# Nanobody variants against a bacterial DUF6922 domain-containing protein

Target, a DUF6922 domain-containing protein: MNILPENLNTLFWDINVQNFDPADYPEYTISRILEYGDENAFAWLKANFSENQIARVIKTNKQLSKKSSNFWAIVYKIPANEIASLTNNVSAV

Starting nanobody, numbered sequentially along the chain: EVQLVESGGGLVQPGGSLTLSCAASGFTFSYHPMAWYRQAPGKKRELVAGIRDDGRTLYMDSVKGRFTISRDNAKNSVYLQMNSLRAEDTAVYYCATSLDDDSYYEKVWGQGTLVTVSS

Computed backbone of the complex, before any changes:
Amino acid sequence: MNILPENLNTLFWDINVQNFDPADYPEYTISRILEYGDENAFAWLKANFSENQIARVIKTNKQLSKKSSNFWAIVYKIPANEIASLTNNVSAV
Amino acid sequence: EVQLVESGGGLVQPGGSLTLSCAASGFTFSYHPMAWYRQAPGKKRELVAGIRDDGRTLYMDSVKGRFTISRDNAKNSVYLQMNSLRAEDTAVYYCATSLDDDSYYEKVWGQGTLVTVSS
Repeated sequence: MNILPENLNTLFWDINVQNFDPADYPEYTISRILEYGDENAFAWLKANFSENQIARVIKTNKQLSKKSSNFWAIVYKIPANEIASLTNNVSAV
Repeated sequence: EVQLVESGGGLVQPGGSLTLSCAASGFTFSYHPMAWYRQAPGKKRELVAGIRDDGRTLYMDSVKGRFTISRDNAKNSVYLQMNSLRAEDTAVYYCATSLDDDSYYEKVWGQGTLVTVSS
């Protein structure tokens, strides 16, 4: 859990991955993998973070794109009106 | 009106193959993810496979290597190729999407197509 797999390093281009512990930065790690990861990255994510942690990021993280949020809403069966990145457009004038 | 129409279900022997299709209309198909779910008698509806607008896929562990999800944006269709079918794959299969469009904020499910795997 404490070491990011080398095949995921390219998803974290903005940090020094050699000194990075994903468990210390769960929202950052989860959101990056949800946005840019492939199926193997998602498998690692599920093995290392709880379903509640992942679902909370899907619902609350405003940096997820709308396309990613729509996909994860289907996968986790989360109503779109519970997802912050999907509800901002309805409220905006 | 947003619609998803599944087809391709039927009776098949163990080890056989089926291809499910889902025809979509009423929204910009290429912008949205698609998924297949299934519900066996007495069980909860569960994700089988998903596909993003950019083609990235996700599968439940029990179907990896046997099932393939694909999409054809020109035909507004998503497919599920099911190979090496087993009795435990018997279920009603549903196509689904999640919409975030200014015009509608609803989950859309098809009516489902029955797959029966029986010797």

All structures here were computed, and the outcomes reflect predictions rather than measured affinities.

## D53G and L99F

The first variant changed the binder's D to G at position 53 and L to F at position 99, and predicted affinity was far lower than for its parent, the starting nanobody. In CDR2, D53 had formed a salt bridge with target K67, while L99 in CDR3 had grazed target N70 and A80. No reliable binding arrangement remained. Losing the charge pair was a plausible cause, but neither substitution was tested alone.

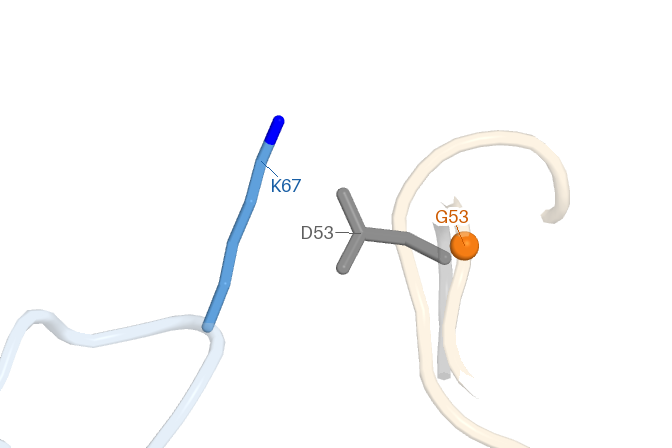
D53G is overlaid on the parent's pose near target K67, with the old side chain gray, the new residue orange and the target blue. Here and below, any dashes link polar atoms that lie close in one sampled model; only those that persist from model to model count as bonds in the text.

## S103G

Substituting S to G at position 103, in CDR3, was predicted to be strongly deleterious. The serine had made no consistent target contact, so the contacts did not explain why the binder's placement became uncertain. Glycine may have made the loop too flexible.

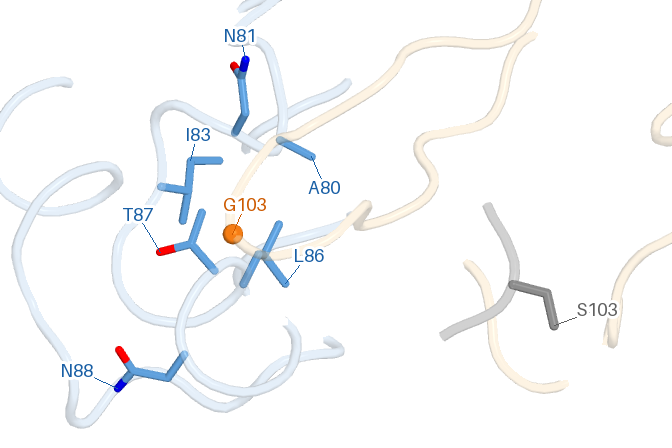
S103G is overlaid on the parent's pose near target N81, I83 and L86.

## G50Q and Y105E

A variant with G to Q at position 50 and Y to E at position 105 greatly underperformed in silico. Binder G50 in CDR2 had brushed target F71, and Y105 in CDR3 had brushed target L86. The complex was no longer modelled with confidence, perhaps through crowding by glutamine or loss of the aromatic ring.

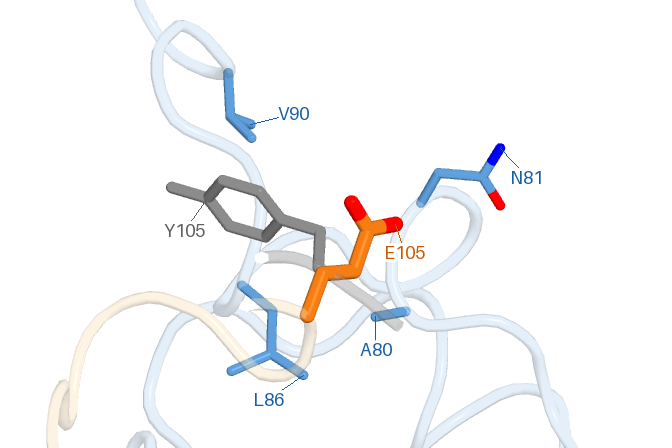
Y105E is shown with target A80, N81, L86 and V90.

## R56L

With R to L at position 56, the modelled interaction became much weaker. This CDR2 arginine had rested against target Y36 and hydrogen-bonded to the backbone of target E35, Y36 and G37. Leucine's side chain cannot donate hydrogen bonds, which probably explained the lack of a dependable pose.

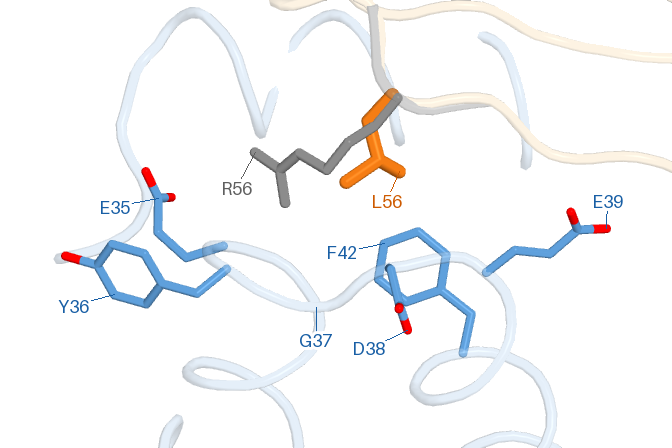
R56L is overlaid on the parent's pose beside target E35, Y36 and G37.

## P33N

Changing P to N at position 33, in CDR1, was expected to give a far weaker binder. Proline had lain against target N70, F71 and I74, and without it the docking was uncertain. A polar amide probably suited this largely hydrophobic helical surface less well than a rigid, nonpolar ring.

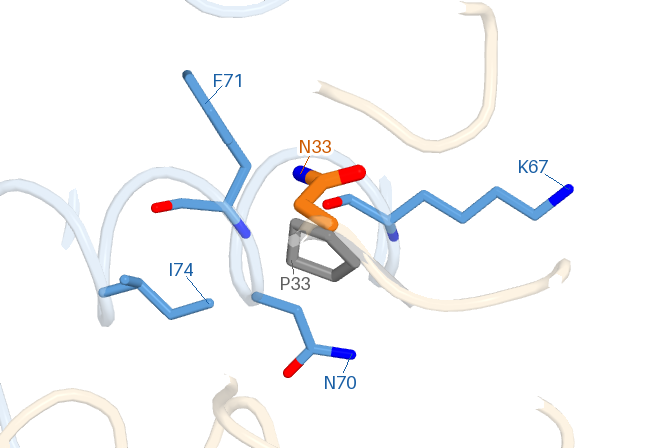
P33N is overlaid on the parent's pose beside target N70, F71 and I74.

## G50F

The single substitution G to F at position 50 sharply lowered predicted affinity. The binder's glycine had just reached target F71, but adding a ring yielded no credible complex. There may have been no room for a bulky side chain.

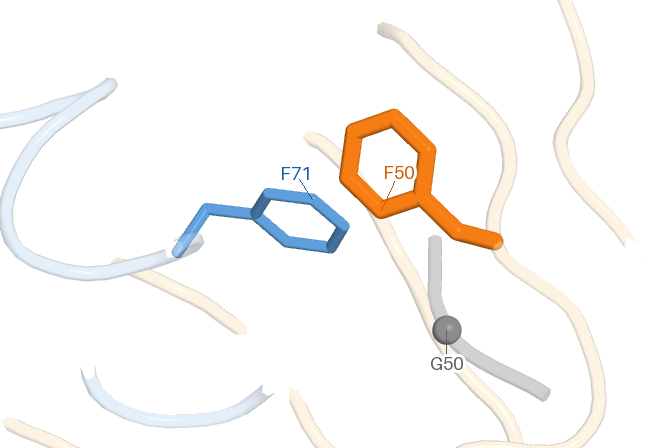
G50F is shown with target F71.

## I51P and Y105R

Together, I to P at position 51 and Y to R at position 105 were predicted to be highly deleterious. Binder I51 and Y105 had made only glancing contact with target F71 and L86, respectively, yet the variant could not be placed reliably. Proline might have distorted the strand entering CDR2, although the arginine could also have contributed.

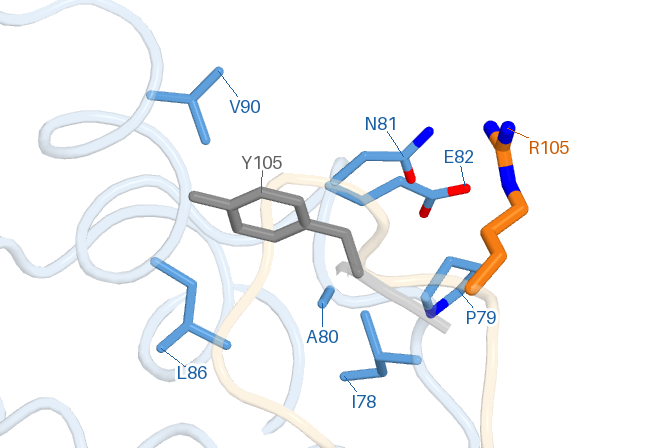
Y105R is overlaid on the parent's pose near target A80, E82 and L86.

## R52Y and K107E

Combining R to Y at position 52 with K to E at position 107 made the modelled interaction far weaker. In CDR2, R52 had hydrogen-bonded to target S68 and the backbone of target L34, while leaning on target S68 and F71. In CDR3, K107 had only skimmed target A73, I74, K77 and I78. No convincing pose survived, and this variant could not separate the two effects.

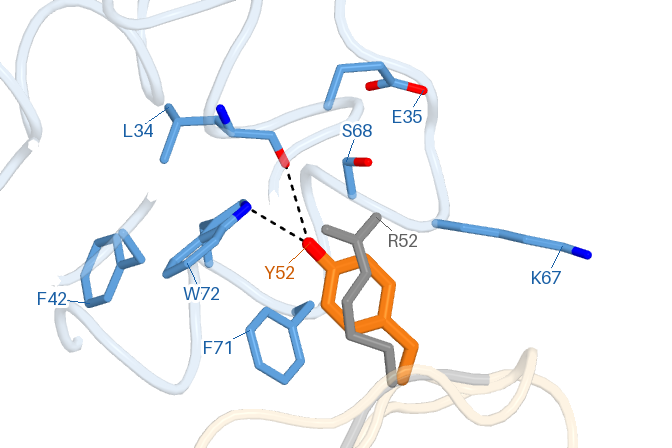
R52Y is shown with target L34, S68 and F71.

## K107R

Exchanging K to R at position 107 was predicted to be roughly neutral. The binder's arginine settled against target K77, where lysine had made only light contact. Any gain in packing may have been offset by the pairing of positive charges. The starting nanobody remained the parent.

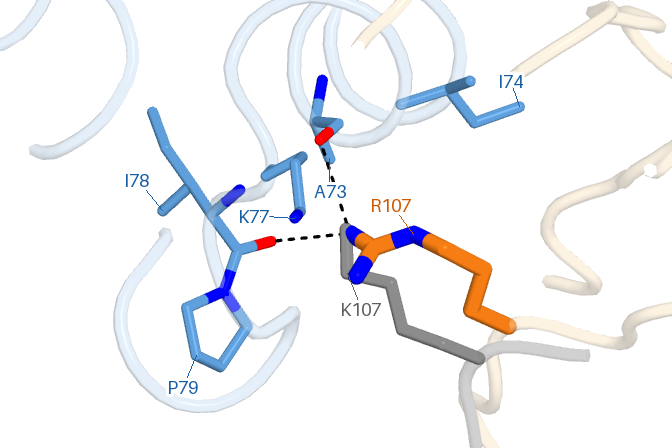
K107R is shown with target A73, I74, K77 and I78.

## Y59H

After the substitution Y to H at position 59, in CDR2, predicted affinity was higher. Histidine kept the backbone hydrogen bond to target E39 and added one through its side chain, and binder T57 also gained a hydrogen bond to that glutamate. The smaller, polar ring apparently offered a donor where the carboxylate could reach it. This variant became the parent.

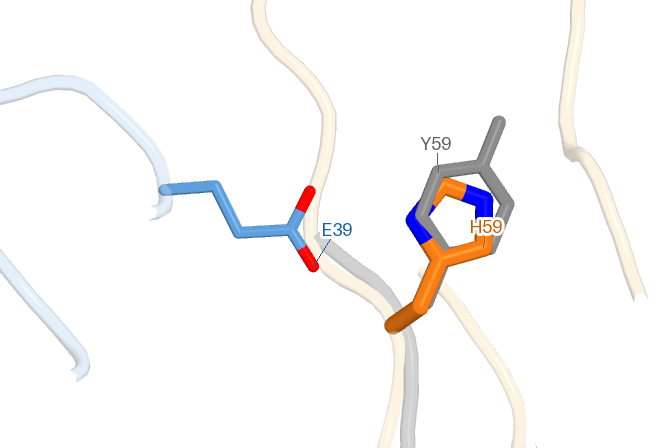
Y59H is shown with target E39.

## R56P

The variant carrying R to P at position 56 underperformed the new parent by a wide margin in silico. The hydrogen bonds to the backbone of target E35, Y36 and G37 disappeared, proline made no lasting contact, and binder T57 lost its bond to target E39. As with leucine, the likely problem was removing arginine's donors.

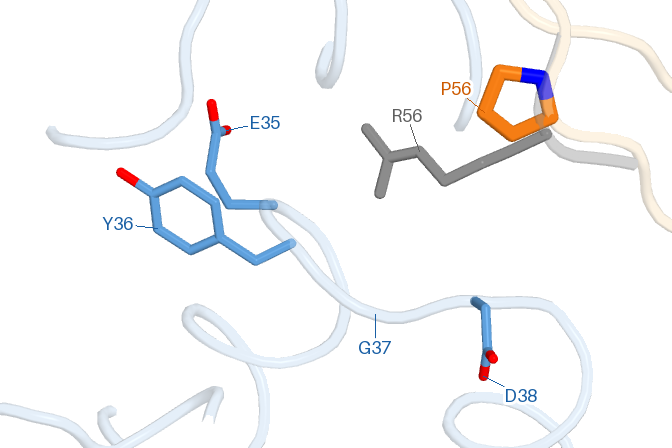
R56P is shown with target E35, Y36, G37 and D38.

## R52Y

On its own, R to Y at position 52 was expected to produce a much weaker binder. Arginine had bonded to target S68 and the L34 backbone while contacting target F71, and tyrosine left the binding mode unresolved. This suggested that R52Y could have sufficed to cause the earlier decline alongside K107E.

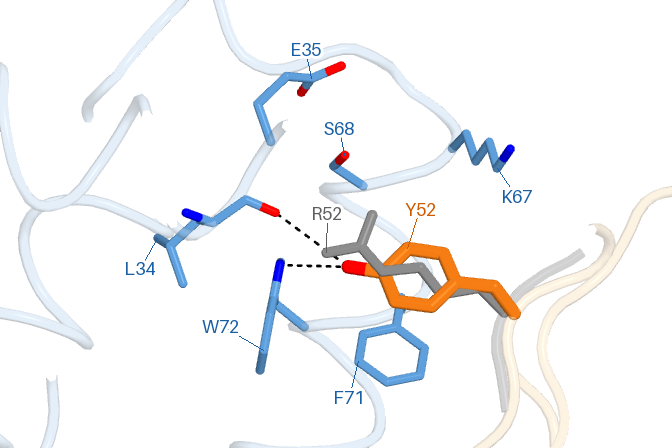
R52Y is shown with target L34, S68, F71 and W72.

## P33A and R52E

Predicted affinity fell steeply with P to A at position 33 and R to E at position 52. Both original binder residues had touched target F71, and the variant had no trustworthy pose. Alanine offered less packing surface, while glutamate reversed the charge and could not replace arginine's hydrogen bond donors. Either change might have been enough.

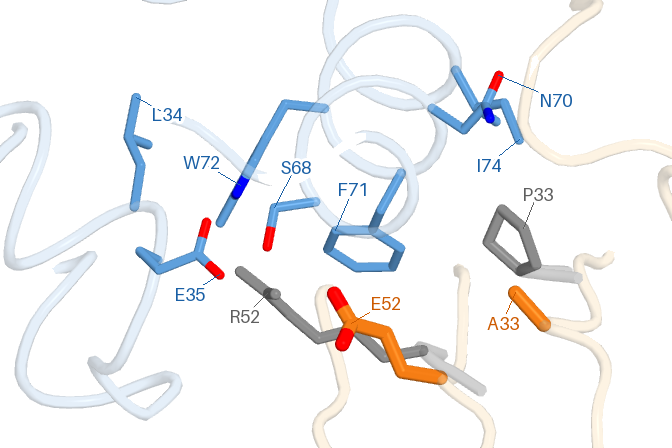
R52E and P33A are shown with target L34, S68, N70, F71 and I74.

## R52F and T97V

Pairing R to F at position 52 with T to V at position 97 was predicted to be severely deleterious. T97 in CDR3 had scarcely reached target I74, whereas phenylalanine lacked the donors that binder R52 had offered target L34 and S68. The uncertain docking matched the other replacements of R52, although a contribution from valine could not be excluded.

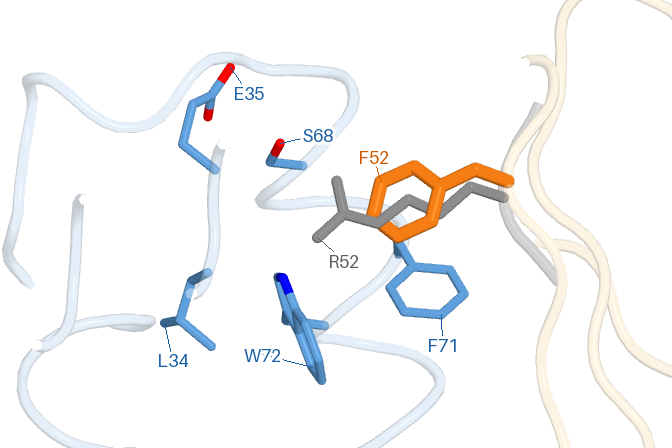
R52F is shown with target L34, S68 and F71.

## H32Y and L58V

A variant with H to Y at position 32 and L to V at position 58 outperformed the parent in silico. In CDR1, tyrosine lightly touched target N70, where histidine had made no regular contact. In CDR2, valine preserved leucine's packing with target F42, F71, W72 and V75 but no longer pressed against target E39. Binder D61 gained a salt bridge to target K46, although binder K64 also came near that like charge.

The shorter side chain may have fitted the hydrophobic patch without crowding the glutamate, but neither substitution could be credited alone. Both were carried forward with H59.

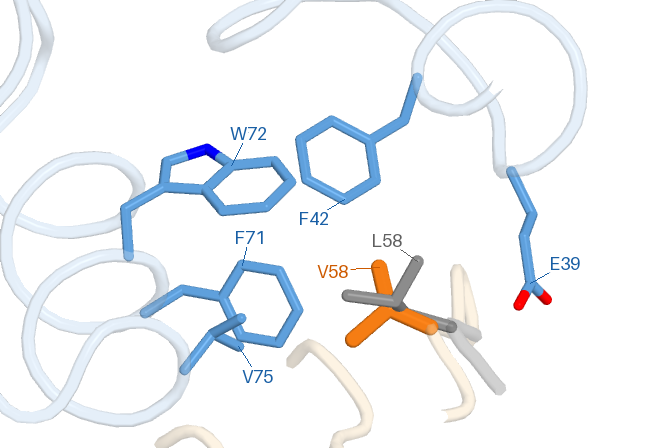
L58V is shown with target E39, F42, F71, W72 and V75.

## Y32T and D53Q

The modelled interaction weakened greatly with Y to T at position 32 and D to Q at position 53. Binder Y32 had made marginal contact with target N70, and binder D53 had paired with target K67. Neutral glutamine could not keep that salt bridge, a possible reason the pose became unreliable, though the effect was again not isolated.

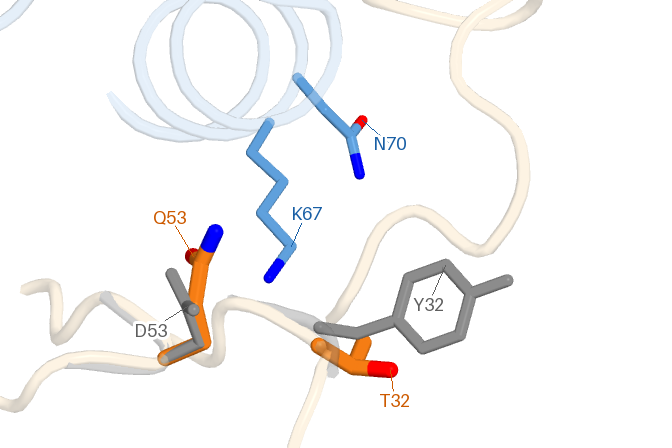
D53Q and Y32T are overlaid on the parent's pose near target K67 and N70.

## G50E

Introducing G to E at position 50 gave much lower predicted affinity. The slight contact with target F71 gave way to an ill-defined complex. Glutamine, phenylalanine and glutamate had now all appeared here in poorly ranked variants, suggesting a limit on size.

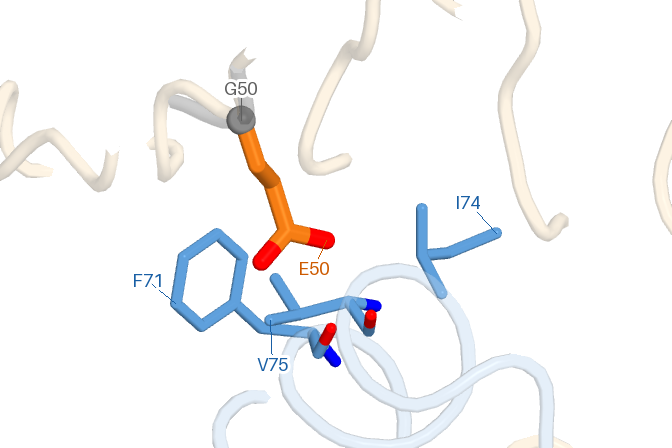
G50E is overlaid on the parent's pose beside target F71, I74 and V75.

## K107E

Taken alone, K to E at position 107 was predicted to be beneficial. The parent's lysine had lain against target I74, whereas glutamate formed a salt bridge with target K77, which framework W109 of the binder now contacted too. Complementary charge plausibly supplied what lysine and arginine had not. The substitution was kept, and its earlier poor showing probably reflected the accompanying R52Y.

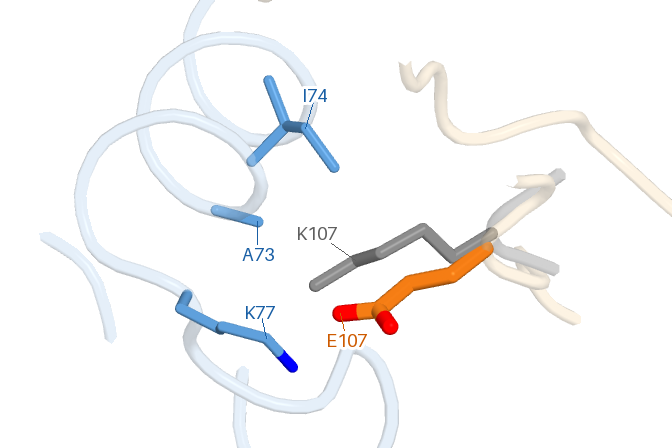
K107E is shown with target A73, I74 and K77.

## H32Y, L58V, Y59H and K107E together

The best design carried these four substitutions, had a confidently modelled interface and was expected to be a far stronger binder than the start.

Final sequence: EVQLVESGGGLVQPGGSLTLSCAASGFTFSYYPMAWYRQAPGKKRELVAGIRDDGRTVHMDSVKGRFTISRDNAKNSVYLQMNSLRAEDTAVYYCATSLDDDSYYEEVWGQGTLVTVSS

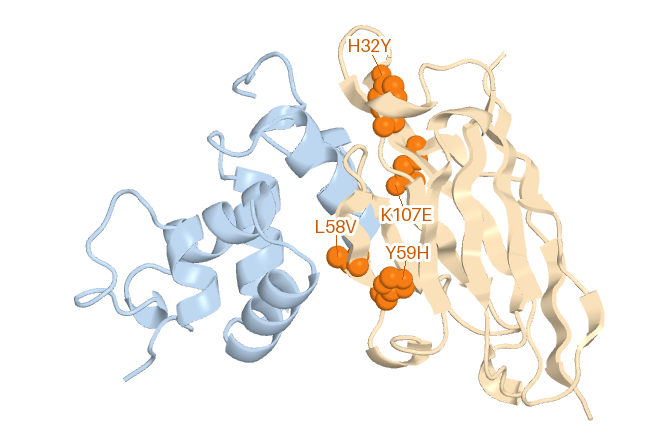
The final complex is shown with the target pale blue, the binder pale orange and the side chains that differ from the start as orange spheres.

The predictions favored an interface built around CDR2. Arginines at binder positions 52 and 56 supplied hydrogen bonds to the target backbone from L34 to G37, with R52 also reaching target S68. Compact nonpolar residues suited the hydrophobic surface, with binder P33 against target F71 and binder V58 against target F42, F71, W72 and V75. Glycine was preferred at binder position 50.

Around this core, the predictions favored acidic binder residues facing target lysines: D53 with K67, D61 with K46 and E107 with K77. Target E39 was well served by hydrogen bond donors at binder positions 57 and 59. The models argued against replacing either CDR2 arginine, enlarging position 50 or placing an amide at position 33 and, less conclusively, against neutralizing D53. They also disfavored glycine at binder position 103, a reminder that a residue without steady contacts can still matter.